Design review of a minibinder against TlpA

The starting design is a 68-residue minibinder that lays its first strand across a largely loop-built surface of TlpA, a thiol:disulfide interchange protein from Alphaproteobacteria. None of these binders has been made or assayed, and all structures and binding effects are predictions.

Target sequence: MKFFTFILVFLISLPLHSYDNANKDLINNFLKNELEDFELSNEKKNISNLIFHDHEEKEVSFSNFKGKILLVNFWATWCAPCIKEMPSLDRLKSKIKGNFDVVAISVDRDGVSKVTDFFNNNKITYLERFFDIKNSIAKEIGLFGVPTSYFVNKNGEIIGYYQGDMEWDNKTVIEFINYLIKI

Starting binder sequence: MKNYKIREFQYFYRDEDGNPWIFRYLFYKDDDGRQRLASLELDSHDGDDDDAPRIYNRVLRIARRYFQ

The two are predicted to dock like this:
Amino acid sequence: MKFFTFILVFLISLPLHSYDNANKDLINNFLKNELEDFELSNEKKNISNLIFHDHEEKEVSFSNFKGKILLVNFWATWCAPCIKEMPSLDRLKSKIKGNFDVVAISVDRDGVSKVTDFFNNNKITYLERFFDIKNSIAKEIGLFGVPTSYFVNKNGEIIGYYQGDMEWDNKTVIEFINYLIKI
Amino acid sequence: MKNYKIREFQYFYRDEDGNPWIFRYLFYKDDDGRQRLASLELDSHDGDDDDAPRIYNRVLRIARRYFQ
Repeated sequence: MKFFTFILVFLISLPLHSYDNANKDLINNFLKNELEDFELSNEKKNISNLIFHDHEEKEVSFSNFKGKILLVNFWATWCAPCIKEMPSLDRLKSKIKGNFDVVAISVDRDGVSKVTDFFNNNKITYLERFFDIKNSIAKEIGLFGVPTSYFVNKNGEIIGYYQGDMEWDNKTVIEFINYLIKI
Repeated sequence: MKNYKIREFQYFYRDEDGNPWIFRYLFYKDDDGRQRLASLELDSHDGDDDDAPRIYNRVLRIARRYFQ
């Protein structure tokens, strides 16, 4: 009987490979049902070894953030929708304690003064001032436009992203981040 | 257009002389989950106005490859 053999082989193989797929399925169901406009990252690109800079041009590695859920935001001072959402990113960072961070990375060229003025004028106090000075991260991850934000898991893998602006400190986003922290 | 949520992001293009050209992209996600370009607008530039049609067409071709 054809059915008996297929059923047994299929059942035996499932338990060894289902953990990663089950977490992906749960994350995808949350994104689909609660955060409808996010894109799931199928390739799980790891960004841990990528380097950006702080406002003193000191190198910062994403590997320094291992163990945390990250929201990595790419923005610019010339980008009106970026500016509109930046206060909500600052509030989101202030609202979630523990194994989470918001990493806002400017793609401005020579932008330290412009970003600093923006932060001061808009009372942005929780976010750090970070820069992709050589545009090297943007090229590596295929960033096309700003604002674009990436969810990064505790192992440094991109799990999803959103293109465009939003109010980031909304209840649904906070619930999703708390879910990611626990798994 | 169906009742889709319109989203916006901006693209920075640098011409041969190094002049910035800032474009605004309006896009939406269709019923199949594909991102579709709704409009491409030149927002501002420091280049030569006479180059604007040529630059716009180049950026539009780039955008159409991105929003397949």

Binder Gln10 ties the first strand to target Val146 through backbone hydrogen bonding. Toward one end of the strand, binder Arg7 meets target Asp37 and Tyr162, and binder Phe9 covers the target loop around Gly145. Toward the other, binder Phe12 rests on target Trp78, and binder Arg14 lies near target Arg109. The binder's second and third strands reach target Glu39 and Gln163, while its second strand and helix both touch target Phe144.

Phe12Arg on the binder sends predicted binding far above that of the starting design. The arginine keeps the phenylalanine's contact with target Trp78 and adds a hydrogen bond to the backbone of target Val107, while binder Arg14 comes to rest against target Arg109. The gain could come from these additions or from removing a rigid ring that fits the site poorly. This design becomes the current lead.

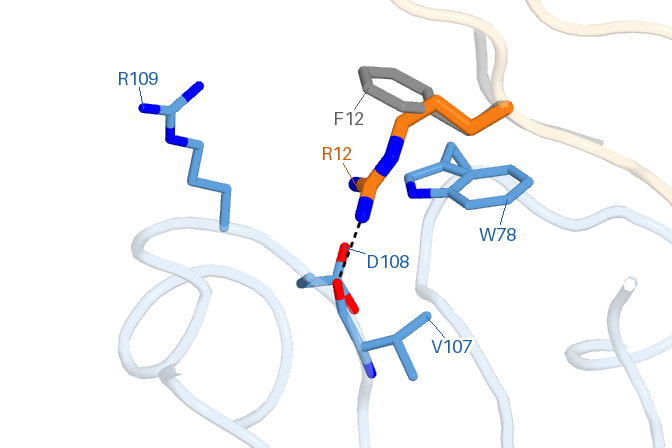
Binder mutation Phe12Arg, with the old side chain in gray, the new one in orange, and target Trp78, Val107, Asp108 and Arg109 in blue. Only one of the repeated predictions is pictured each time, with dashes for its possible hydrogen bonds; some don't hold up in repeat predictions, and the text doesn't count them.

Arg7Asn leaves the design a far weaker binder by prediction. In the current lead, this first-strand arginine lies along target Asp37 and Tyr162 and hydrogen bonds to the backbone of target Asp37 and Gln163. The asparagine variant cannot be placed reliably, so its contacts are unknown. A short, neutral amide probably cannot span the same gap, and Arg7 stays.

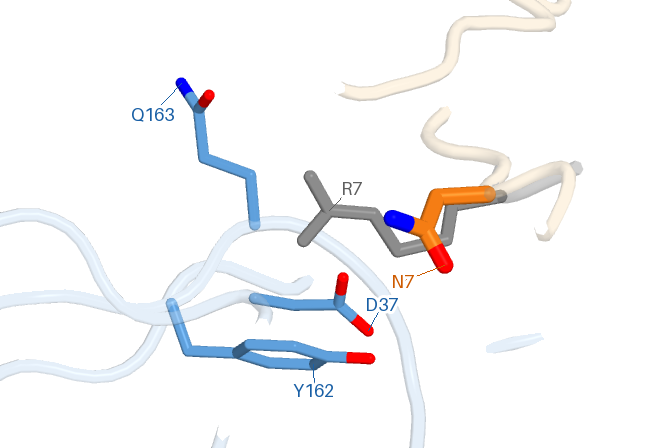
Binder mutation Arg7Asn with target Asp37, Tyr162 and Gln163.

With Phe9Tyr included, the binder is expected to fall far short of the current lead. The ring still touches target Phe144, Gly145 and Gln163 and now reaches Val146 as well. In the binder's helix, Phe67 gains contact with target Phe144, but Tyr66 loses its hydrogen bond to target Gln163. The added hydroxyl may be too bulky or too polar for this spot, and the mutation is dropped.

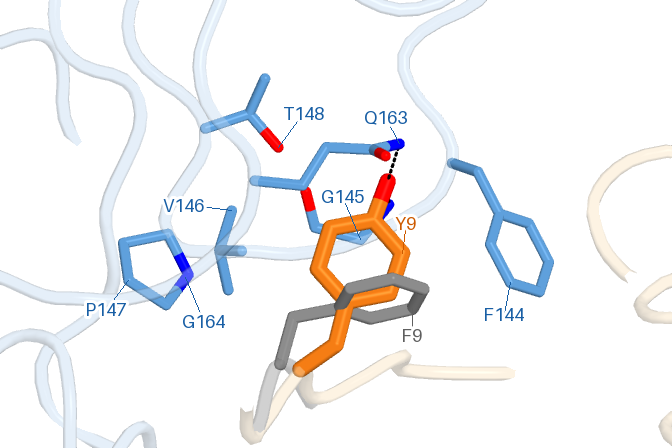
Binder mutation Phe9Tyr with target Phe144 through Thr148, Gln163 and Gly164.

For binding to the target, Arg12Ile is predicted to be about neutral. Isoleucine maintains the contact with target Trp78 but cannot hydrogen bond to target Val107, while binder Gln10 picks up a hydrogen bond to the backbone of target Ala80. Since such different side chains fare alike, the earlier gain may owe more to removing phenylalanine than to arginine's polar tip. The current lead keeps Arg12.

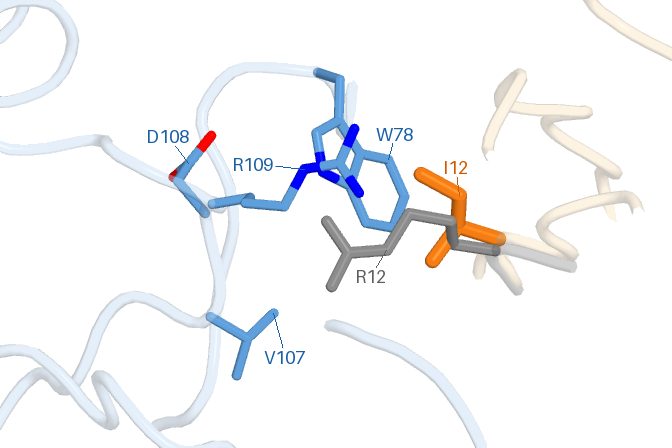
Binder mutation Arg12Ile with target Trp78, Val107, Asp108 and Arg109.

Tyr66Arg on the binder brings computed binding below that of the current lead. From the helix, the tyrosine both leans on target Phe144 and hydrogen bonds to target Gln163. Arginine preserves only the contact with Phe144. The missing hydrogen bond is a likely cost, perhaps along with the loss of an aromatic partner for the target's ring, so Tyr66 is retained.

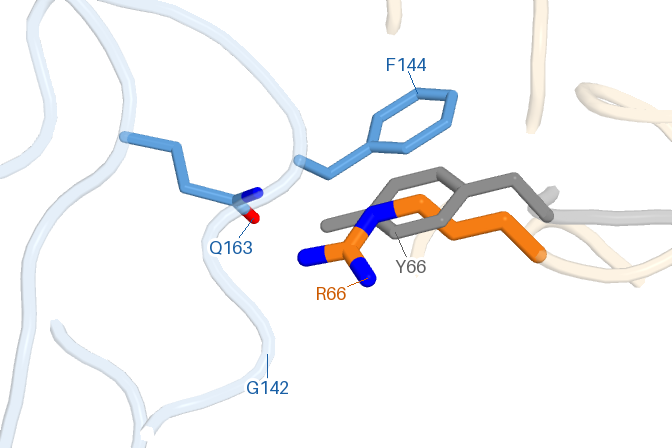
Binder mutation Tyr66Arg with target Gly142, Phe144 and Gln163.

Arg7Tyr makes for a much weaker binder in the prediction. No dependable pose emerges to show what replaces the arginine's contacts with target Asp37, Tyr162 and Gln163. Tyrosine is large, but it lacks the positive charge and the flexible reach toward backbone carbonyls, which suggests that bulk alone does not satisfy this site. The current lead is unchanged.

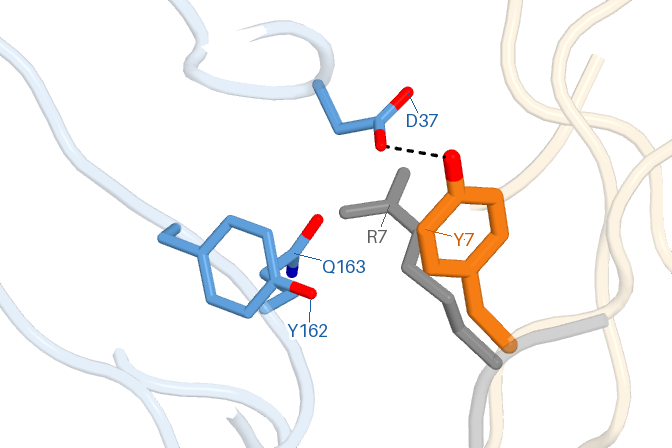
Binder mutation Arg7Tyr with target Asp37, Tyr162 and Gln163.

As long as Phe9Leu is included, the binder is predicted to outbind the current lead. Leucine gives up the ring's contact with target Phe144, keeps Gly145 and Gln163, and adds Val146 and Pro147. Binder Phe67 meanwhile makes contact with target Phe144. A smaller, branched hydrocarbon appears to follow the contour of this loop better than a flat ring does. Leu9 is carried forward alongside Arg12.

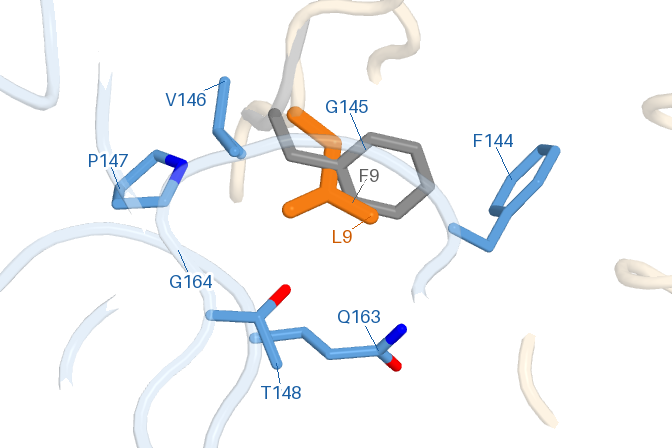
Binder mutation Phe9Leu with target Phe144 through Thr148, Gln163 and Gly164.

For modelled binding, Arg7His is highly detrimental. Histidine still lies against target Asp37 and Tyr162, and hydrogen bonds to them and to the backbone of target Gln163. However, the arginine's bond to the Asp37 backbone is gone, as is the bond from binder Lys29 to the backbone of target Glu36. These changes hardly explain so large a drop, though losing a positive charge beside an acidic loop may contribute. Arg7 remains.

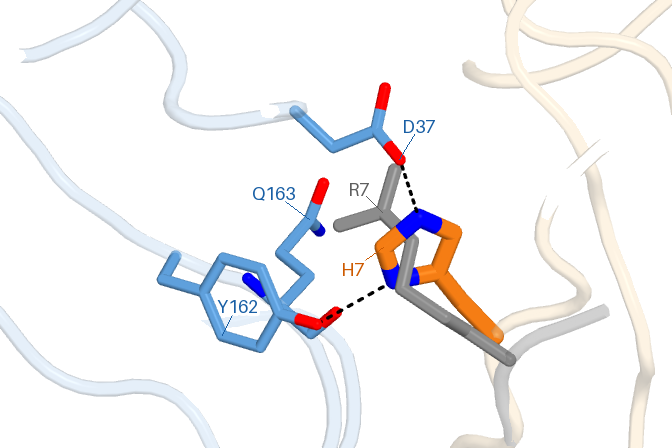
Binder mutation Arg7His with target Asp37, Tyr162 and Gln163.

Leu9Lys on the binder takes predicted binding far below that of the current lead. Leucine nestles against target Gly145, Val146, Pro147 and Gln163, whereas the position of the lysine variant is uncertain. Burying a charged amine against this mostly nonpolar loop would mean stripping away its water with little in return, a plausible cause of the loss. Leu9 is kept.

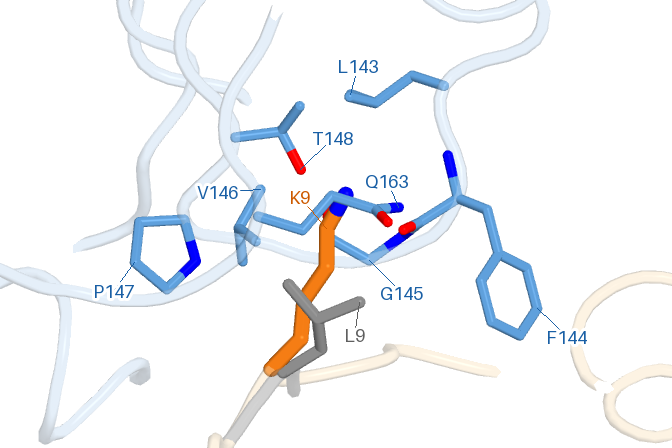
Binder mutation Leu9Lys, laid onto the earlier design's pose, with target Leu143 through Thr148 and Gln163.

Arg14Asp yields a stronger predicted binder. The arginine on the first strand places its positive charge close to that of target Arg109, and aspartate forms a salt bridge with the same residue. Turning repulsion into attraction is the simplest reading of the improvement. Asp14 joins Leu9 and Arg12 in the current lead.

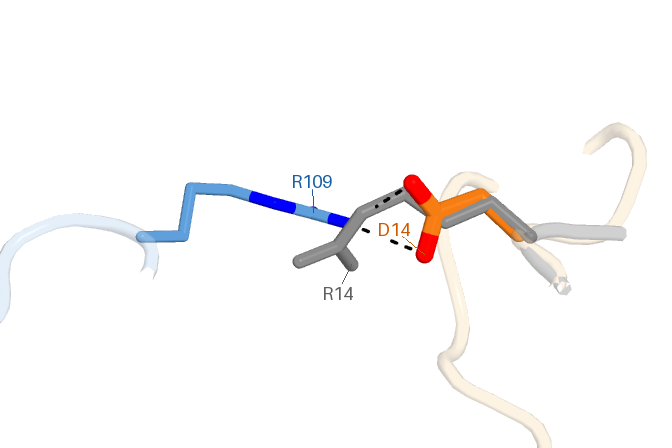
Binder mutation Arg14Asp with target Arg109.

With Phe27Tyr in place, the binder is expected to underperform the current lead by a wide margin. On the second strand, phenylalanine rests against target Gln163. Tyrosine trades that packing for a hydrogen bond to the same residue's backbone, and binder Arg12 loses its bond to target Val107. The new bond may not repay the cost of accommodating a hydroxyl where a plain ring fits, so Phe27 stays.

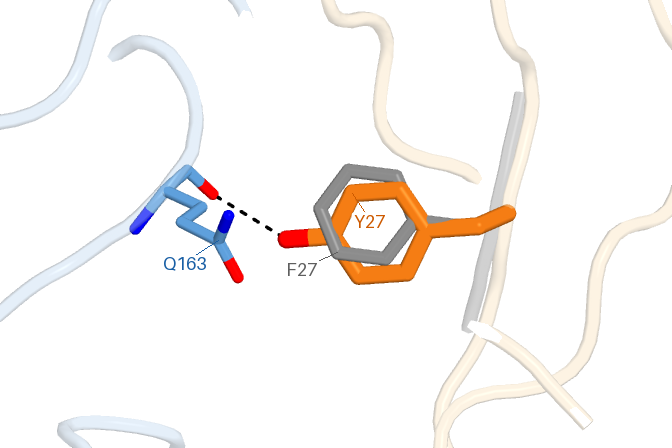
Binder mutation Phe27Tyr with target Gln163.

For computed binding to TlpA, Lys29Arg is essentially neutral. The second-strand lysine forms a salt bridge with target Glu39 and a hydrogen bond to the backbone of target Glu36. Arginine keeps the bridge and shifts from Glu36 to target Asp37, where it packs, pairs with the charge and bonds to the backbone. Either positive side chain seems to serve this acidic loop, and the current lead retains Lys29.

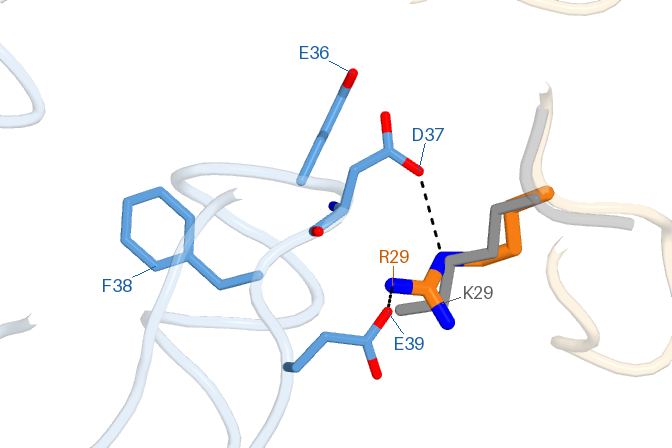
Binder mutation Lys29Arg with target Glu36, Asp37, Phe38 and Glu39.

Gln35Met on the binder holds predicted binding about level with the current lead. The third-strand glutamine hydrogen bonds to target Glu39 and Gln163, which methionine only grazes, and binder Arg7 also loses its packing against target Asp37. The glutamine's bonds apparently bring little net benefit, perhaps because water can satisfy the same groups. The mutation is not carried forward.

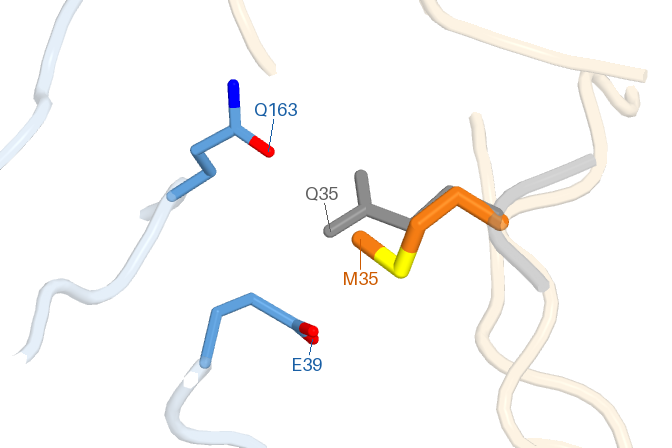
Binder mutation Gln35Met with target Glu39 and Gln163.

Arg7Glu leaves the design a far weaker binder as modelled. The arginine's salt bridge to target Asp37, its packing there and on Tyr162, and its bond to the Gln163 backbone all disappear, and glutamate sits near the like charge of target Asp165. Elsewhere, binder Gln10 shifts from target Pro81 to Trp78, binder Tyr11 touches target Gly145, and binder Lys29 pairs with target Asp37. These adjustments apparently cannot offset the lost contacts and likely repulsion, so Arg7 is retained.

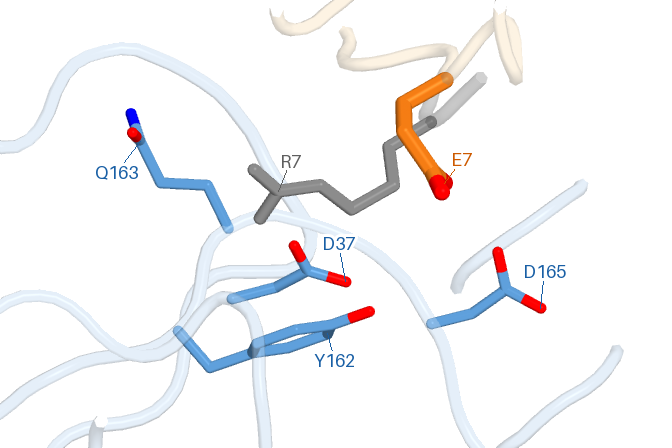
Binder mutation Arg7Glu with target Asp37, Tyr162, Gln163 and Asp165.

As long as it carries Tyr25Val, the binder is expected to outbind the current lead. Both side chains touch target Phe144 from the second strand. With valine there, binder Leu9 gains contact with that ring and binder Ile62 loses it. The smaller residue may let the target's phenylalanine settle closer to the first strand. Val25 becomes part of the current lead.

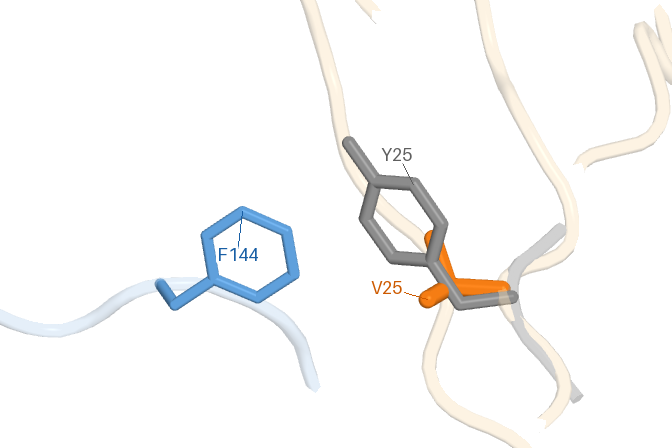
Binder mutation Tyr25Val with target Phe144.

For binding to the target, Asp14Glu is roughly neutral in the prediction. Glutamate preserves the salt bridge with target Arg109, and its longer chain also lies against that residue. The sign of the charge seems to matter more here than side-chain length. The current lead keeps Asp14.

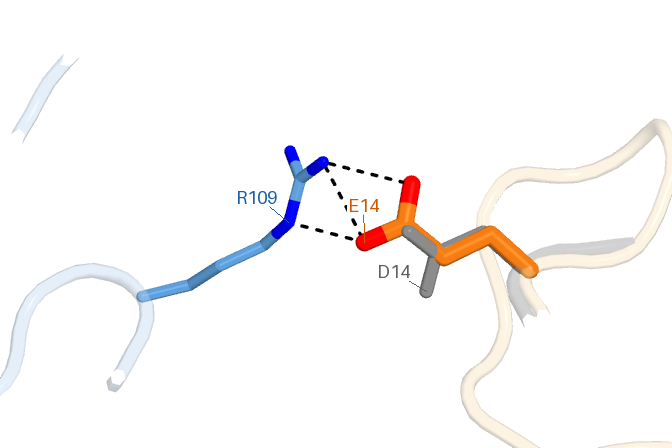
Binder mutation Asp14Glu with target Arg109.

The best design of the series is Phe9Leu/Phe12Arg/Arg14Asp/Tyr25Val. It is predicted to bind far better than the starting design, and its interface is modelled with confidence.

Final binder sequence: MKNYKIRELQYRYDDEDGNPWIFRVLFYKDDDGRQRLASLELDSHDGDDDDAPRIYNRVLRIARRYFQ

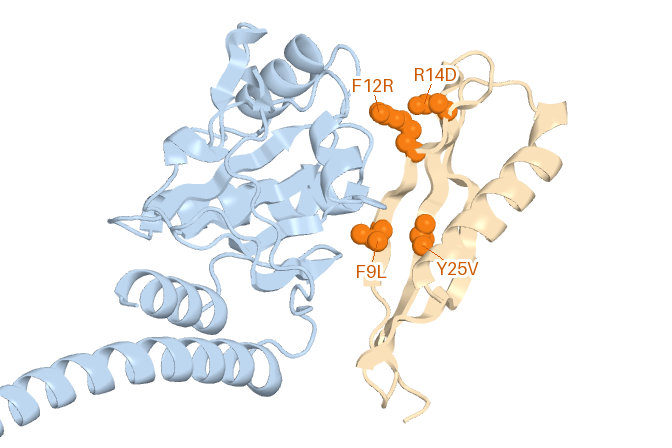
The whole final complex, with the target in pale blue, the binder in pale orange and the side chains that differ from the start as orange spheres.

Against TlpA, the predictions favor a binder whose first strand pairs with the backbone of target Val146 and matches each neighboring patch. At binder position 7 they favor arginine, spanning target Asp37, Tyr162 and Gln163, far above asparagine, tyrosine, histidine or glutamate. Around target Phe144 through Pro147 they favor compact nonpolar side chains, with leucine at binder position 9 and valine at 25. Binder position 14 does best with either acidic residue opposite target Arg109, and position 12 takes arginine or isoleucine beside target Trp78.

Near target Gln163, the predictions favor keeping the plain ring of binder Phe27 and the hydrogen-bonding ring of binder Tyr66. There is more freedom at binder position 29, where lysine and arginine are comparable, and at 35, where methionine can replace glutamine. Beyond replacing Arg7, the binder choices they argue against are tyrosine or lysine at 9, phenylalanine at 12, arginine at 14 or 66, and tyrosine at 25 or 27.